The target was a protein-tyrosine-phosphatase from Megasphaera: MIKVLFICHGNICRSPMAEFVFRKMVDEAGLSDSIEVASAATSDDEIWSGTGSPVYPPVERLLKEHGMDPKDKRAVRLTADDYDKYDYFVGMDDANLSDMKLTLNGDPQRKCSLLLDYTHHPRSVADPWYTRDFQKTWDDVDHGCRAFLEFLKKRHF

The starting binder was a nanobody (VHH): QLQLVESGGGLVQAGGSMRLSCAASRNTDDFSTGWHRQAPGKQRELVAQILEDFTEYADSVKGRFTISRDNTKNTVYLQMNSLKVEDTAVYYCAALDKPRHRKYWGQGTQVTVSS

Predicted starting complex, target first:
Amino acid sequence: MIKVLFICHGNICRSPMAEFVFRKMVDEAGLSDSIEVASAATSDDEIWSGTGSPVYPPVERLLKEHGMDPKDKRAVRLTADDYDKYDYFVGMDDANLSDMKLTLNGDPQRKCSLLLDYTHHPRSVADPWYTRDFQKTWDDVDHGCRAFLEFLKKRHF
Amino acid sequence: QLQLVESGGGLVQAGGSMRLSCAASRNTDDFSTGWHRQAPGKQRELVAQILEDFTEYADSVKGRFTISRDNTKNTVYLQMNSLKVEDTAVYYCAALDKPRHRKYWGQGTQVTVSS
């Protein structure tokens, strides 16, 4: 079982989007028994008294438009203990990468990466909370997830 | 700094209604603002949250509680209807300034629902 954890700052926009988009791609590739997908936050901004916020409504809307329902997904915080539970930690931007390595107490096994680094045009996935362009973020996440799945298939299958 | 002051708590009989107010010391239009509660011996839990036009409720209060905002008064309200004994708790107003990654809490107001 390959375990993938997508990471963003709040775990309400970019990383839940990546989680559900990628899970659908994994399912369509017939790899659901081989790849497990989740997502988490580098901060507690969207975690209130131990309870996480749901996926942000514009993201939920886009997911539903593409046949995906985030259902009961709630924001959860990345912890140091996660390092041994997952094989890949995939962030959206350089701040995510720095923050996840700090939370994980380093990255000695080189498990951390950026989503769009798997494409031919490495760059950050912009935070739609600030850009307000959820479709652009969707397009970047879709592109990165396709490239990441091809990487996993080549490396492990 | 942001100060949050709750008001409107007190004693009410089961089946009754109560409205809580949370007055902010300055504009909170860009904040995620909401209500949490802590019953005796339990952990604090989210009750309701409002950000822009989006609202969220704990399952235990859906259909009975309504969160609303009056930005002209920098105030967030929690209308609580069909109150149950299990709604007895200290209710806290909370706000997140997401651009600055700062959370603010009020001092809390007691709500007691008697049978």

The site consisted mostly of target loops, including an acidic stretch, D44 to E46, leading into W48, while helices supplied P57, P58, W129 and Y130. The binder's framework residues H36 and W105 and CDR3 residues A94, L96 and K103 gathered around target W48. CDR3 also placed K98 and H101 against the acidic stretch, and CDR2 met target P54, Y56, P57, P58, W129 and R132. Numbering is sequential along each chain and follows no antibody scheme. The structures were computed, so every effect on binding is a prediction rather than a measurement.

Each mutant was compared with the best binder up to that point, the parent sequence. S32->W/A94->D/K98->L was inferior by the score and could not be placed reliably on the target. In the parent, S32 had no stable partner, A94 lay against target W48, and K98 paired with target E46 while resting on W129. A carboxylate beside an indole, a lost salt bridge or the added bulk could each have been responsible.

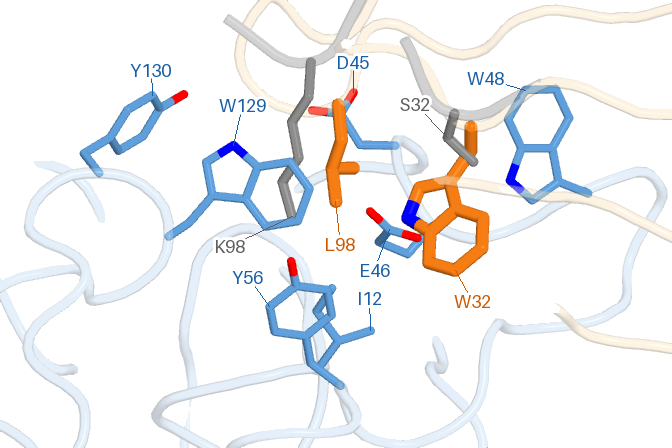
K98->L and S32->W are overlaid on the parent's pose, with old side chains gray, new ones orange and target residues, including E46, W48 and W129, blue. Here and below, any dashes link polar atoms that lie close in one sampled model; the text follows the consensus of the predictions, so the two can differ.

A94->T/L96->F/H101->N was computed to be unfavorable, and its binding mode was uncertain. Two of the substitutions enlarged side chains that had touched target W48, and the third replaced a histidine hydrogen-bonded to target H9 and D45. Crowding and the loss of those bonds were both plausible causes, but could not be separated.

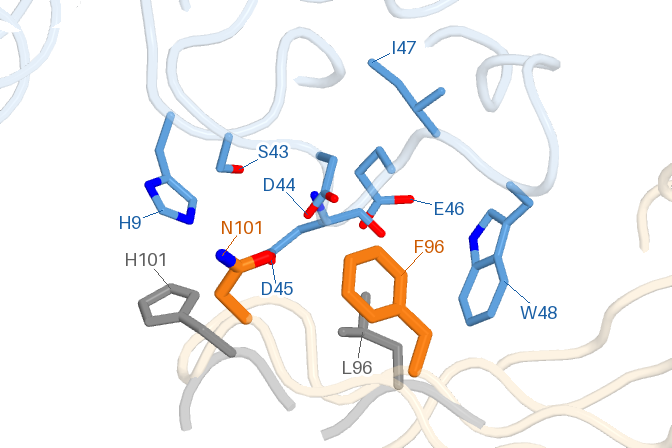
L96->F and H101->N are superimposed on the parent's pose near target H9, D45 and W48.

L96->P was expected to be a weaker binder. The leucine had lain against target D45 and W48, and no dependable complex emerged without it. Proline offers less reach and restricts the backbone, so it may have both removed packing and distorted CDR3.

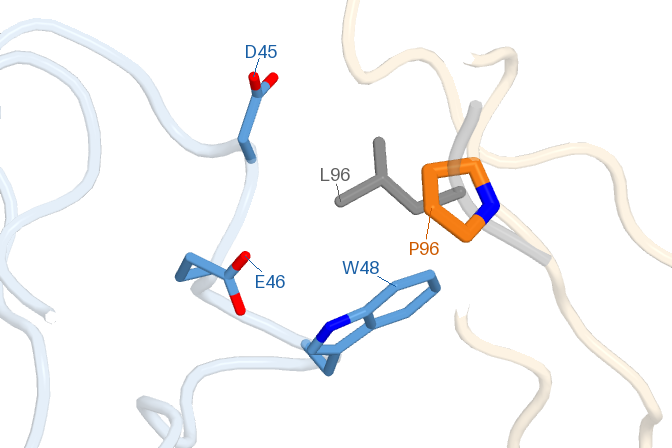
L96->P is laid onto the parent's pose beside target D45, E46 and W48.

P99->I was essentially neutral by the score and was not kept. The proline had only grazed target Y130, and the isoleucine found no lasting contact. Elsewhere, the backbone of binder K98 gained a hydrogen bond to Y130, while binder E56 came near the like charge of target E60. These shifts may have offset each other.

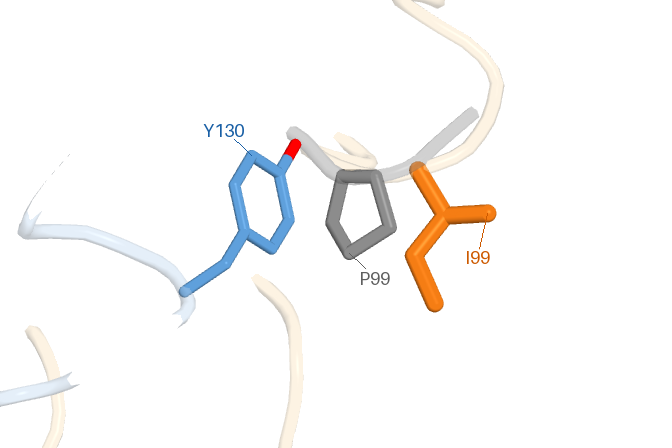
P99->I is shown with target Y130.

The substitution E52->M was computed to be unfavorable. The glutamate had formed a salt bridge with target R132, which a neutral methionine cannot do. Losing that charge pair was the simplest reading, although the mutant's placement was too uncertain to confirm it.

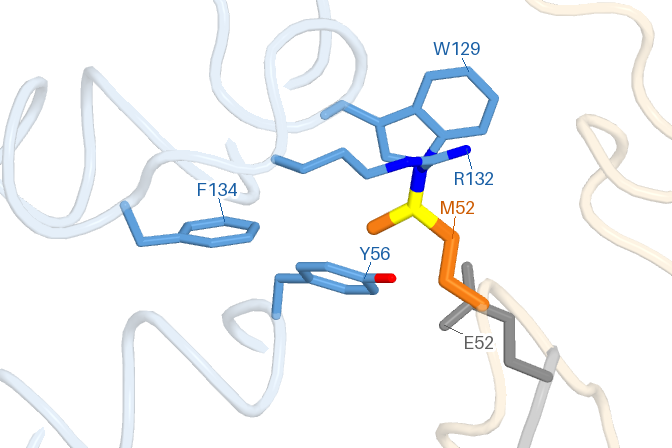
E52->M appears among target Y56, W129, R132 and F134.

With L51->P, the binder was inferior by the score. This CDR2 leucine had rested against the rings of target Y56 and W129. The mutant had no well-defined position on the target, perhaps because proline covered those rings poorly or bent the loop that also carried binder E52 and F54.

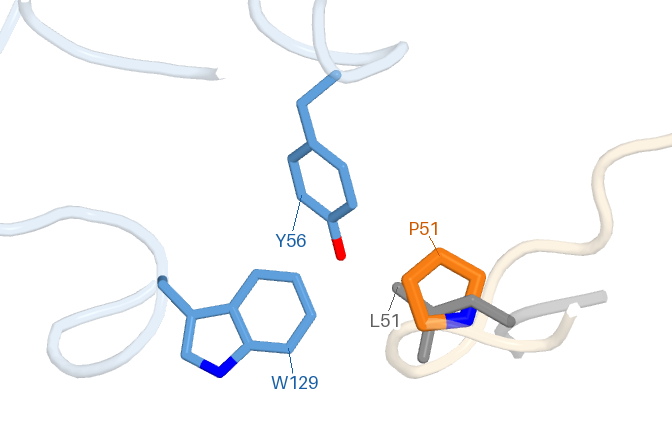
L51->P is drawn beside target Y56 and W129.

E56->S/A94->S/K98->M was expected to bind more weakly, so the starting binder remained the parent sequence. The original residues had touched target P54, W48, and E46 and W129, respectively, and their replacements could not be located with confidence. Methionine keeps much of lysine's length without its charge, making the lost salt bridge to E46 a suspect, though either serine could also have contributed.

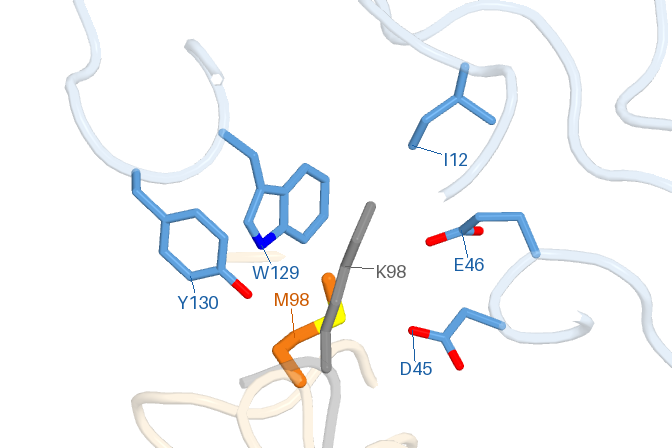
K98->M is shown with target residues including D45, E46, W129 and Y130.

D30->G/L51->Q/P99->I was superior by the score and became the parent sequence. Q51 stayed against target W129 and added a hydrogen bond to it, while binder F54 picked up contact with target Y56. G30 brushed W129, where the aspartate had had no regular partner, and I99 made no persistent contact. Since P99->I alone had been neutral, the gain probably arose at position 30 or 51, but this mutant could not apportion it.

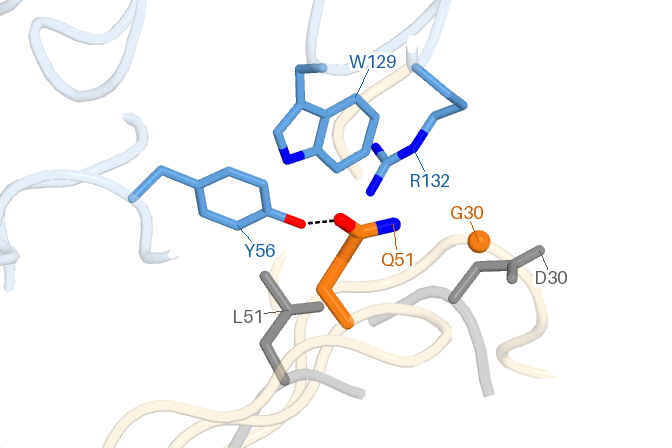
L51->Q and D30->G appear with target Y56, W129 and R132.

Against this new parent, Q51->L/E56->D/K98->L was far inferior by the score. It removed the amide that bonded to target W129 and the charge that paired with target E46, and shortened the acid beside target P54. No trustworthy complex was obtained. Losing two polar interactions together was a reasonable explanation, without implicating any one substitution.

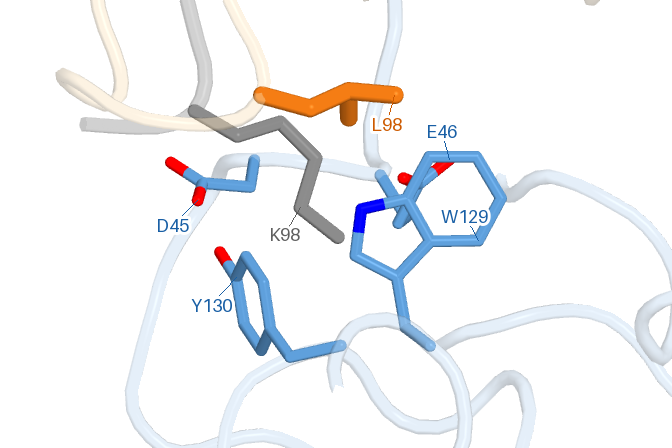
K98->L is drawn near target D45, E46, W129 and Y130.

G30->Y/E52->S/L96->F was computed to be strongly unfavorable, with the binder's orientation left unresolved. Serine could not preserve the salt bridge to target R132. The two new rings, one replacing a glycine near target W129 and the other a leucine against target D45 and W48, may also have been difficult to accommodate.

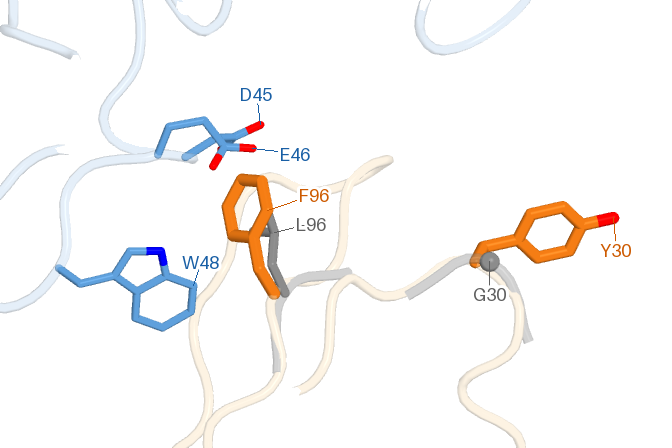
G30->Y and L96->F are overlaid on the parent's pose, with target D45, E46 and W48.

K98->W was expected to be a much weaker binder, and it yielded no reliable arrangement of the two proteins. Lysine had seemed to do two jobs, offering its charge to target E46 and its flexible hydrocarbon stem to W129. A rigid, neutral indole cannot make the salt bridge and may not have fitted. This single substitution supported the suspicion raised by the combined mutants carrying leucine or methionine here.

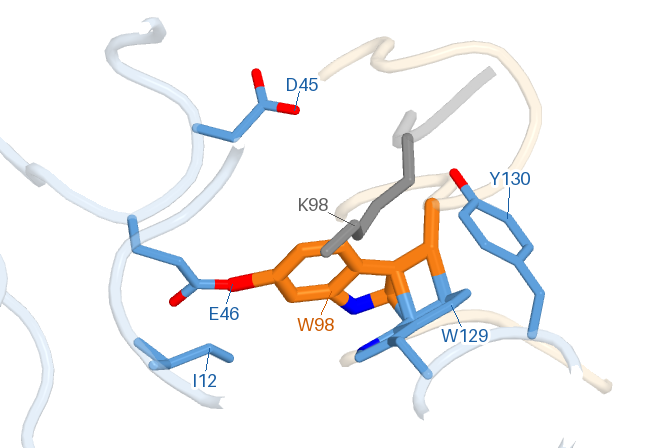
K98->W is shown among target I12, D45, E46, W129 and Y130.

G30->M was far superior by the score and was carried forward. Where glycine had scarcely reached target W129, methionine settled against it, and a flexible nonpolar chain is well suited to covering an indole. Two hydrogen bonds also appeared, from binder H36 to target S49 and from binder E52 to target Y56. The benefit may therefore have included better seating of the whole nanobody.

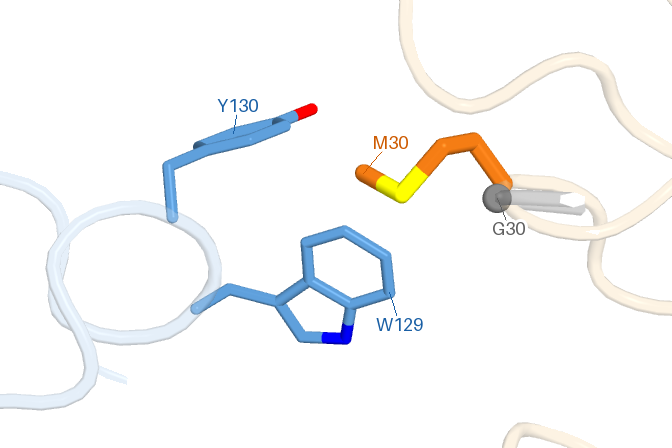
G30->M appears beside target W129 and Y130.

On that background, Q51->L was computed to be highly unfavorable. Leucine still touched target Y56 and W129, as glutamine had in this parent, but could not hydrogen-bond to W129. Binder M30 also lost its contact with W129, and binder H36 its bond to target S49. The amide apparently helped set a geometry that nonpolar contact alone did not maintain.

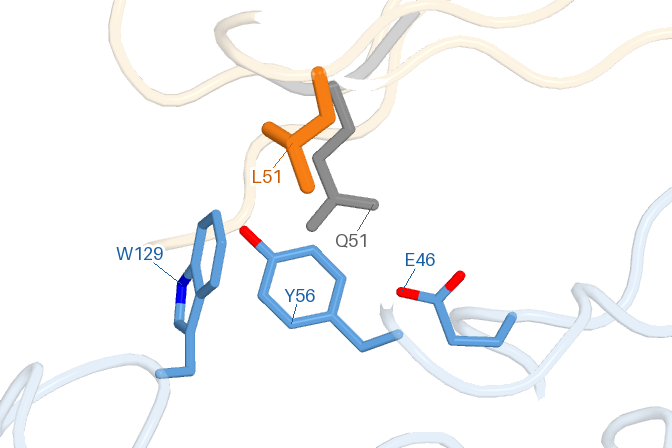
Q51->L is drawn with target E46, Y56 and W129.

Much weaker binding was expected of F54->I/L96->Y/I99->V. In the parent, F54 had spanned target Y56, P57 and P58, L96 had met D45 and W48, and I99 had lightly touched Y130. The mutant's contacts could not be established. Removing a ring from the prolines or forcing one in beside W48 might each have been costly, but aromatics at binder position 96 had only been tried alongside other substitutions.

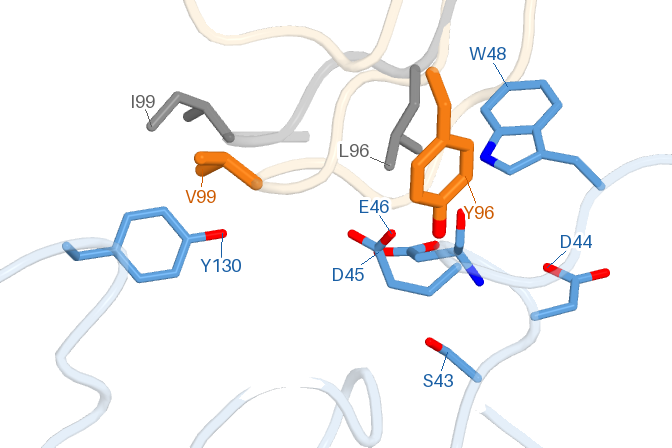
L96->Y and I99->V are laid onto the parent's pose near target D45, W48 and Y130.

E56->D was computed to be favorable and entered the parent sequence. By this stage the glutamate both touched target P54 and formed a salt bridge with target R74, and aspartate retained both interactions. Binder framework residue L46 gained contact with target W48. The local contacts did not explain the improvement, although the shorter acid may have allowed a closer approach.

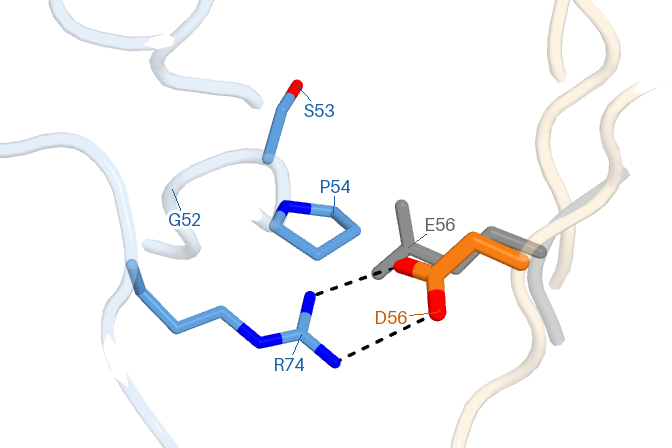
E56->D is shown with target G52, S53, P54 and R74.

The mutant S32->N/L96->M/I99->L was markedly inferior by the score. N32 hydrogen-bonded to target E46 and leaned on W48, which serine had only skimmed, and M96 kept leucine's partners. Binder F54 also reached target P54, and binder H101 bonded to target Y130. However, L99 lost the packing that I99 had by now made with Y130, binder M30 left target W129, binder L46 and Q49 left W48, and binder K98 approached the like charge of target R132. The lost packing and possible repulsion seemed to outweigh the new contacts.

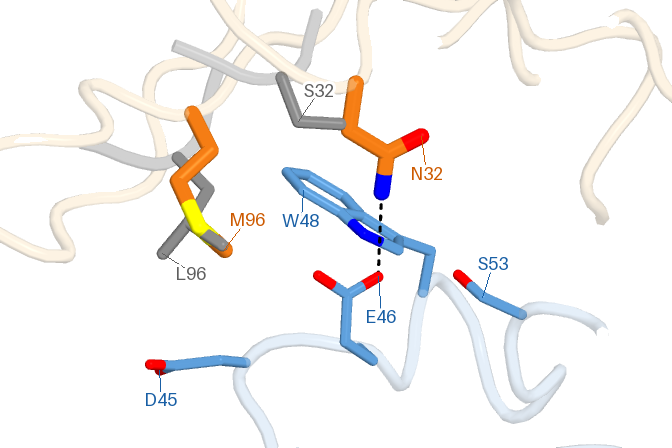
L96->M and S32->N appear near target D45, E46, W48 and S53.

Q49->K was expected to be a weaker binder and was not retained. Lysine preserved glutamine's contact with target W48 and added a salt bridge to target E46 and a hydrogen bond to target S53, while binder L46 came away from W48. These contacts did not readily account for the result. Possibly the cost of stripping water from another charge was not repaid, as E46 already had a partner in binder K98.

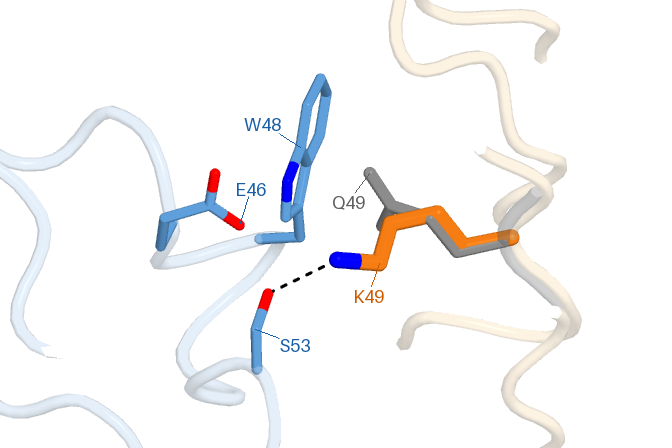
Q49->K is drawn beside target E46, W48 and S53.

The best binder of the series carried D30->M/L51->Q/E56->D/P99->I, was far superior to the start by the score, and had a confidently predicted interface: QLQLVESGGGLVQAGGSMRLSCAASRNTDMFSTGWHRQAPGKQRELVAQIQEDFTDYADSVKGRFTISRDNTKNTVYLQMNSLKVEDTAVYYCAALDKIRHRKYWGQGTQVTVSS

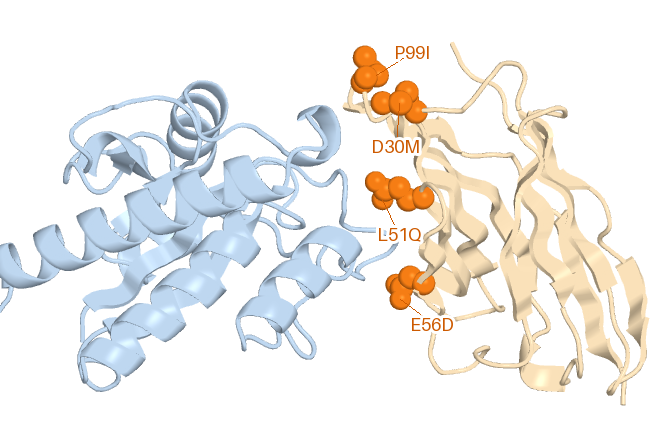
The final complex is shown with the target pale blue, the binder pale orange and the side chains that differ from the start as orange spheres.

Overall, the predictions favored a binder that covered both target tryptophans and met the neighboring charges with opposite ones. Target W48 was surrounded by binder H36, L46, Q49, A94, L96, K103 and W105, with binder H36 and R44 hydrogen-bonding to target S49 next door. No mutant that replaced the small A94 or the aliphatic L96 improved on its parent. At target W129, the preference was for a flexible nonpolar methionine at binder position 30, a hydrogen-bonding glutamine at 51, and a lysine at 98 that also paired with target E46.

Around these centers, the models favored an acid at binder position 52 for target R132 and a short acid at 56 for target R74. The best design also kept the ring of F54 on target Y56, P57 and P58, I99 on target Y130, H101 bonded to target H9 and D45, and K103 bonded to the backbone of target D44 and I47, although no single substitution showed these to be essential. The predictions argued against proline at binder positions 51 or 96, neutral residues at 52 or 98, lysine at 49 and, less certainly, aromatics at 96. They also disfavored extra polar contacts that came at the expense of packing on either tryptophan.